Client: The target is a bacterial IS204/IS1001/IS1096/IS1165 transposase DDE domain-containing protein: MRQLNNSRYFHDFSLNLHLDFTWVYNEVIDKIRRREWRQVEEEDKPFIKGQRFNLFMNVENLTPKREISLHELLSMNEDLNQAYILKDMLRQLWTYTYKACSSRFLDKWIELAKDTDIDELKRFENGLNRAREGLLSYCQHRITSAKIEALNGVIK

The starting design is a 65-residue minibinder: MSLKEKYQELLNEFSKPDAEVRKLSKKGRKKMRKLAKEDEKALKKKDKKAARKANKEALELLDEV

How does it sit on the target?

Consultant: It is helical, but has no reliable placement there. Every structure and binding outcome we discuss is a computed prediction, not a measurement. Each trial makes swaps in the best binder so far, the parent sequence, and is judged against it.

Client: The first trial swaps L to W at position 10, in helix 1, and D to T at position 39, in helix 3. What happens?

Consultant: Neither old residue has a definite partner. The pair is predicted to bind worse, so the parent sequence stays. The binder still has no settled position, leaving no contacts to explain why.

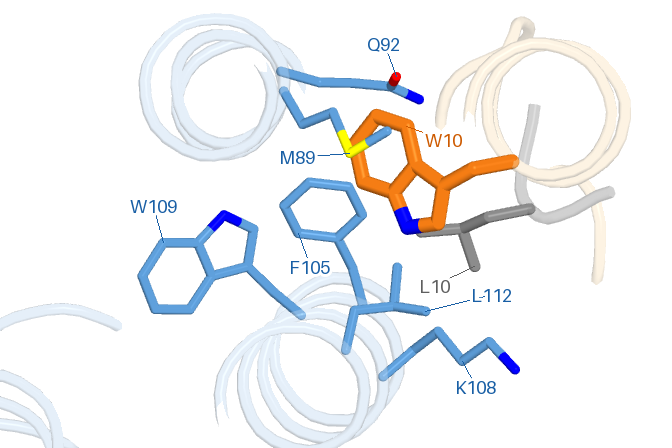
L to W at position 10, with the old side chain gray, the new one orange, and target residues including M89, F105 and W109 blue. Here and below, any dashes link polar atoms that lie close in one sampled model; the text goes by what most predictions agree on, which may be fewer bonds.

Client: What about L to V at position 10, with E to Y at position 40 in helix 3?

Consultant: Again there are no earlier contacts to go on. These swaps are predicted to be advantageous, and both carry forward. The binder now settles, with V10 against target K108 and L112, and Y40 against target H141. Each helix may gain a foothold, though neither swap can be credited alone.

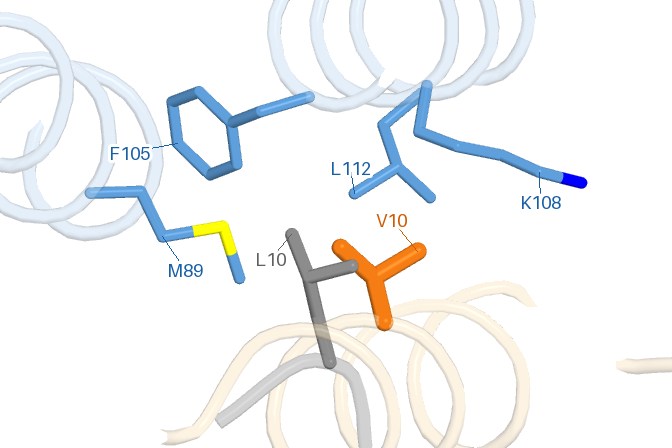
L to V at position 10, with target M89, F105, K108 and L112.

Client: And D to N at position 39?

Consultant: D39 forms a salt bridge with target K99. Replacing it is predicted to be damaging, so it stays. The variant's placement becomes uncertain. Since N is similar in size but neutral, the negative charge probably matters.

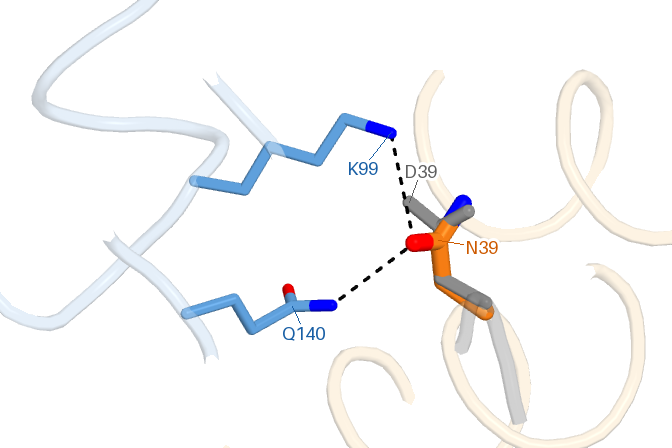
D to N at position 39, with target K99 and Q140.

Client: How does V to F at position 10 fare?

Consultant: V10 touches target K108 and L112. With F, the design is predicted to bind better and becomes the parent sequence. The ring keeps those partners and adds target M89, F105 and W109, apparently filling a hydrophobic pocket that V only begins to occupy. Elsewhere, binder D63 loses its salt bridge to target R104.

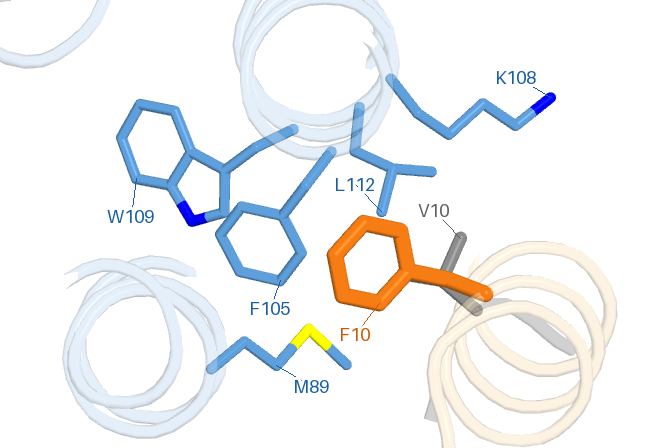
V to F at position 10, with target M89, F105, K108, W109 and L112.

Client: What of A to T at position 36, in helix 3, with L to D at position 59, in helix 4?

Consultant: A36 rests on target Y98 and makes a backbone hydrogen bond to Q140, while L59 lies against target A100 and R104. The combination is predicted to be advantageous and is kept. T36 now touches target Q140, and D59 makes a salt bridge and a backbone hydrogen bond with target R104. Binder D39 gains a hydrogen bond to target H141 and binder D63 regains its bridge, though binder R33 leaves target Y98. The added polar pairings may account for the joint gain.

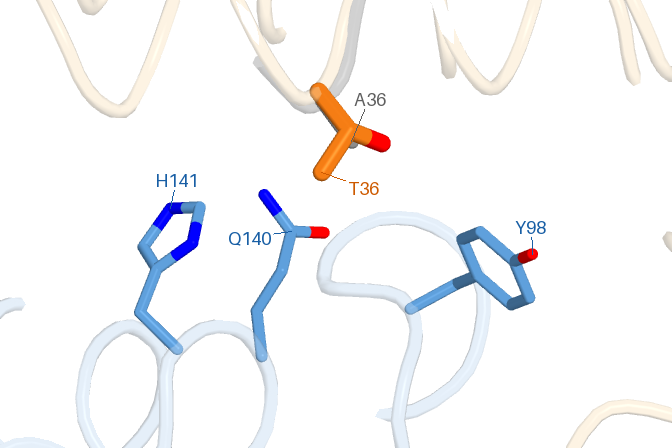
A to T at position 36, with target Y98, Q140 and H141, the old binder overlaid on the new pose.

Client: Suppose we swap V to T at position 21, in helix 2, and K to L at position 48, in helix 4?

Consultant: V21 contacts target Y98, and K48 contacts target I155. This variant is predicted to bind worse and is dropped. T21 still meets Y98, while L48 moves to target L151 and V154. A polar hydroxyl may suit the Y98 ring less than a methyl does, but either swap could be responsible.

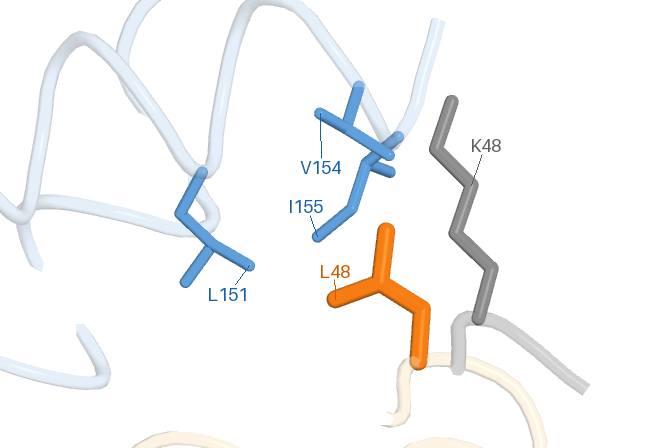
K to L at position 48, with target L151, V154 and I155.

Client: What does M to Y at position 32 do?

Consultant: M32, in helix 3, also leans on target Y98. The swap is predicted to be severely damaging, so M remains. The binder no longer finds a dependable position, perhaps because a rigid ring cannot fit where the flexible M does.

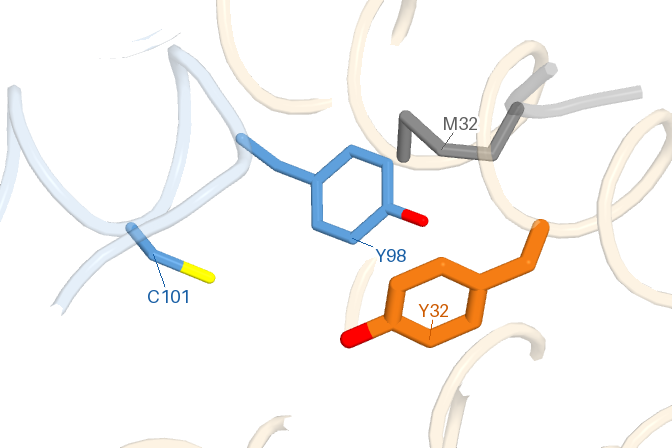
M to Y at position 32, with target Y98 and C101.

Client: And D to N at position 18, in a loop?

Consultant: D18 nestles against target Y96, T97, Y98 and C101, hydrogen bonding to the backbone of T97 and Y98. N is predicted to be tolerated, with essentially no change, and the parent sequence keeps D. N18 retains those bonds and adds another to T97, despite less packing. Hydrogen bonding seems more important here than charge.

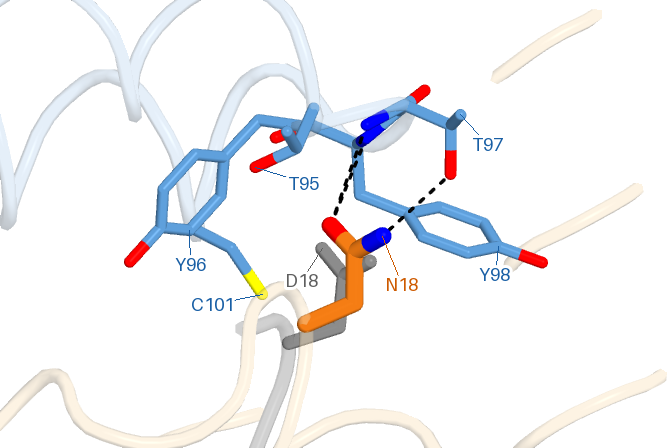
D to N at position 18, with target Y96, T97, Y98 and C101.

Client: How about K to Q at position 46, in a loop, with N to E at position 55, in helix 4?

Consultant: K46 lies against target V154, and N55 only grazes target K99 and E133. Together the swaps are predicted to be highly damaging, and neither is kept. No clear binding arrangement survives. E55 might repel target E133, but such sparse contacts do not really explain so large a loss.

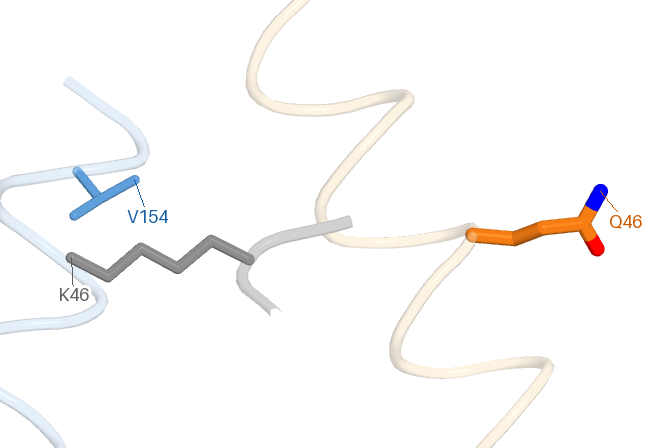
K to Q at position 46, with target V154, the variant overlaid on the earlier pose.

Client: What follows from D to K at position 63?

Consultant: D63, in helix 4, has that salt bridge to target R104. The charge reversal is predicted to bind better and enters the parent sequence. K63 has no lasting target partner, and binder D59 and L62 lose their interactions with R104 too, while binder L3 gains contact with target T116. These changes do not readily explain the improvement.

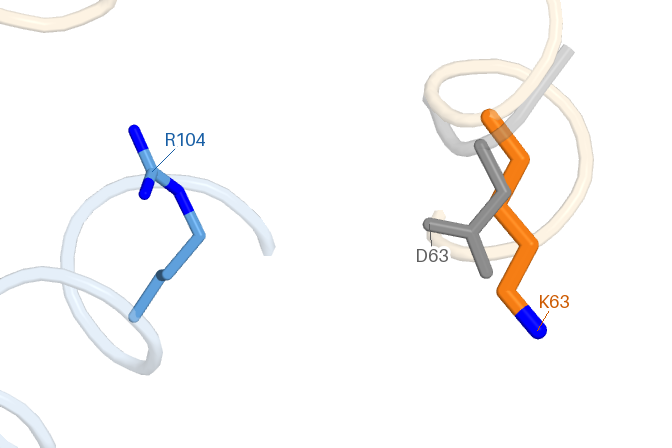
D to K at position 63, with target R104.

Client: And E to K at position 20?

Consultant: E20, in helix 2, touches target C101 and forms a salt bridge with R104. Here the variant is predicted to bind far worse, so E stays. K20 finds no steady partner and the binder shifts, parting its L3 from target D115 and T116 and breaking its Y7 hydrogen bond to target Q82. Repulsion from R104 is a plausible cause.

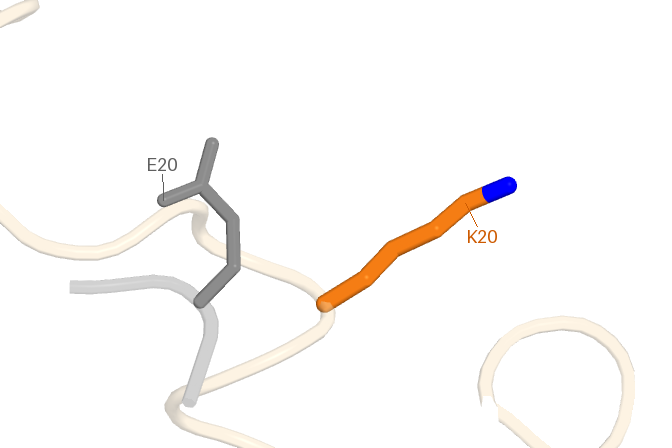
E to K at position 20, the old binder overlaid on the new pose, with no target residue near enough to draw.

Client: In helix 1, what about Y to W at position 7 with F to M at position 10?

Consultant: Besides bonding to target Q82, Y7 lies against I85, M89 and L112, and F10 fills the neighbouring pocket. This trial is predicted to be strongly damaging and is set aside. W7 keeps the packing but lacks the hydrogen bond, M10 misses target M89, and binder L3 leaves target D115. Losing the hydroxyl at 7, the ring at 10, or both may be to blame.

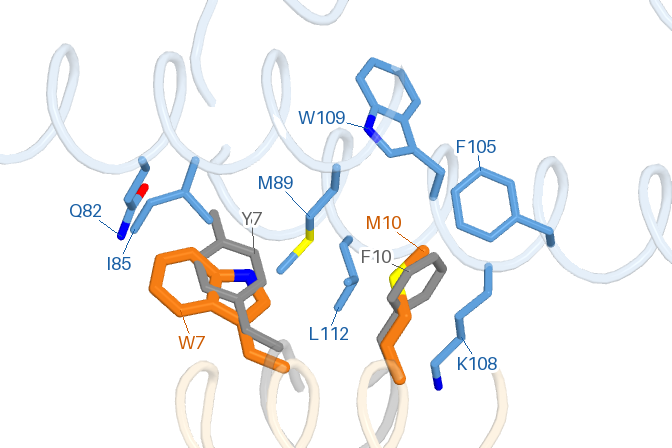
Y to W at position 7 and F to M at position 10, with target residues including Q82, M89 and F105.

Client: What comes of L to I at position 3, in helix 1, with P to V at position 17, in a loop?

Consultant: L3 meets target D115 and T116, and P17 sits on target T95 and Y96. The design is predicted to bind much worse, leaving the parent sequence unchanged. Its placement becomes unreliable. Proline may hold the loop in shape, or I may fit the helix less well, but the effects cannot be separated.

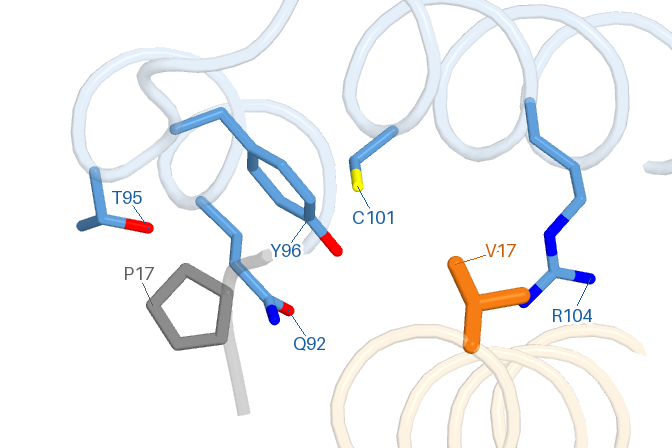
P to V at position 17, with target residues including T95 and Y96, the variant overlaid on the earlier pose.

Client: And F to D at position 14?

Consultant: This loop residue presses against target R104, F105 and K108, with a backbone hydrogen bond to Q92. The swap is predicted to be very damaging and is discarded. D14 holds no steady contact, and helix 1 changes partners: L3 moves to target I85 and L86, and Y7 bonds to target D88 instead of Q82. A small charged group probably cannot replace the ring's broad nonpolar surface.

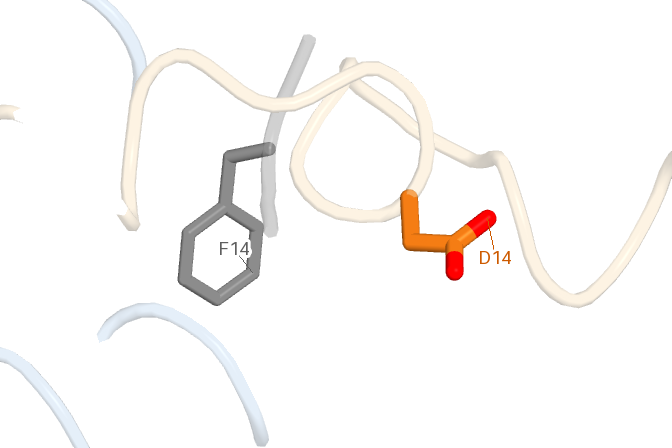
F to D at position 14, the old binder overlaid on the new pose, with no target residue near enough to draw.

Client: How do L to A at position 43, in helix 3, and L to I at position 62, in helix 4, fare?

Consultant: L43 just brushes target K99, S137 and H141, while L62 touches target A100. The pair is predicted to be tolerated, about level with the parent sequence, which stays. A43 skims H141 and I62 keeps A100. Binder E20, V21 and Y40 gain packing with target R104, C101 and S145, respectively. Neither leucine seems essential.

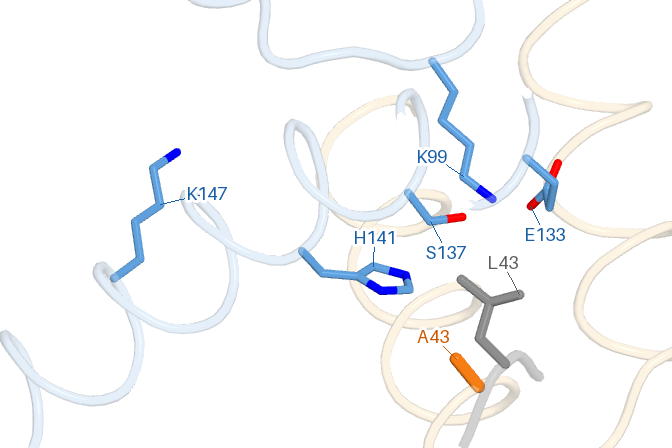
L to A at position 43, with target residues including K99, S137 and H141.

Client: What about K to L at position 6?

Consultant: K6, in helix 1, lies along target L112 and forms a salt bridge with D115. With L, the binder is predicted to bind worse, so K is retained. L6 still touches L112, but the bridge goes, as do the binder's L3 contacts and Y7 hydrogen bond. The charge pair probably helps align the helix.

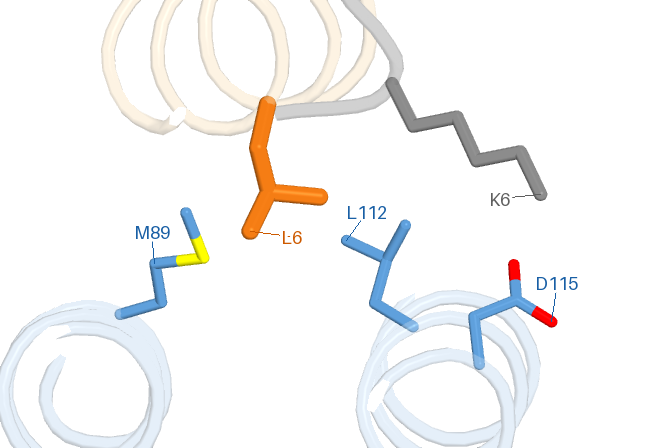
K to L at position 6, with target M89, L112 and D115.

Client: And D to S at position 39 with L to Q at position 43?

Consultant: D39 bridges to target K99 and hydrogen bonds to Q140 and H141, while L43 makes only glancing contact. These swaps are predicted to be damaging and are not adopted. S39 scarcely reaches target Q140 and I143, although Q43 bonds to the Q140 backbone and touches H141. The binder shifts, gaining contacts with target V154 and I155, while its T36 leaves Q140 and its Y40 leaves H141. Losing the charge at 39 is a likely contributor, given the earlier result with N.

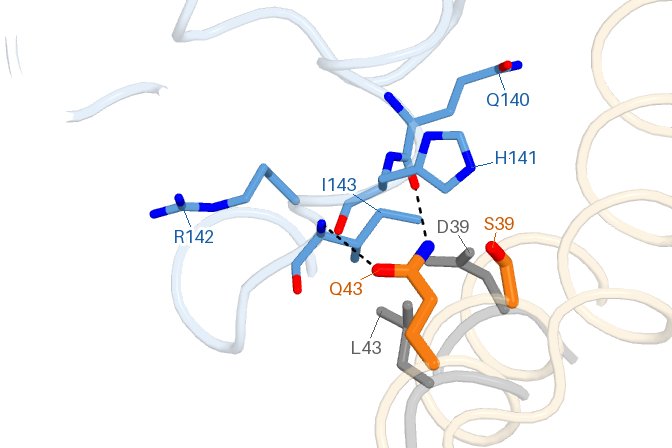
D to S at position 39 and L to Q at position 43, with target Q140 through I143, the old binder overlaid on the new pose.

Client: Which design is best overall?

Consultant: It carries F10, T36, Y40, D59 and K63, has a confidently modelled interface, and is predicted to bind far better than the start: MSLKEKYQEFLNEFSKPDAEVRKLSKKGRKKMRKLTKEDYKALKKKDKKAARKANKEADELLKEV

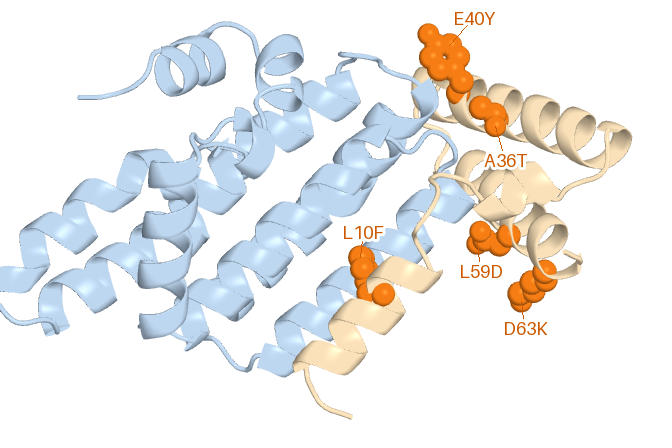
The final complex, with the target pale blue, the binder pale orange, and side chains that differ from the start as orange spheres.

Client: So what does this target want from a binder?

Consultant: The predictions favor aromatic rings at binder positions 7, 10 and 14, covering the target patch around M89, F105 and L112, with the clearest evidence for F at 10 and 14. Around them they favor complementary charges: binder K6 with target D115, binder E20 with target R104, and binder D39 with target K99. Near target Y98, they favor a hydrogen bond acceptor, D or N, at binder position 18 and flexible M at 32. Binder T36 and Y40 cover target Q140 and H141, though neither is tested alone, and positions 43 and 62 appear more forgiving.

They argue against removing those charges, putting an acid at 14 or a bulky ring at 32, and changing L3 and P17 or K46 and N55 together. Not every salt bridge is worth keeping, however: at binder position 63, they favor K over the D that pairs with target R104.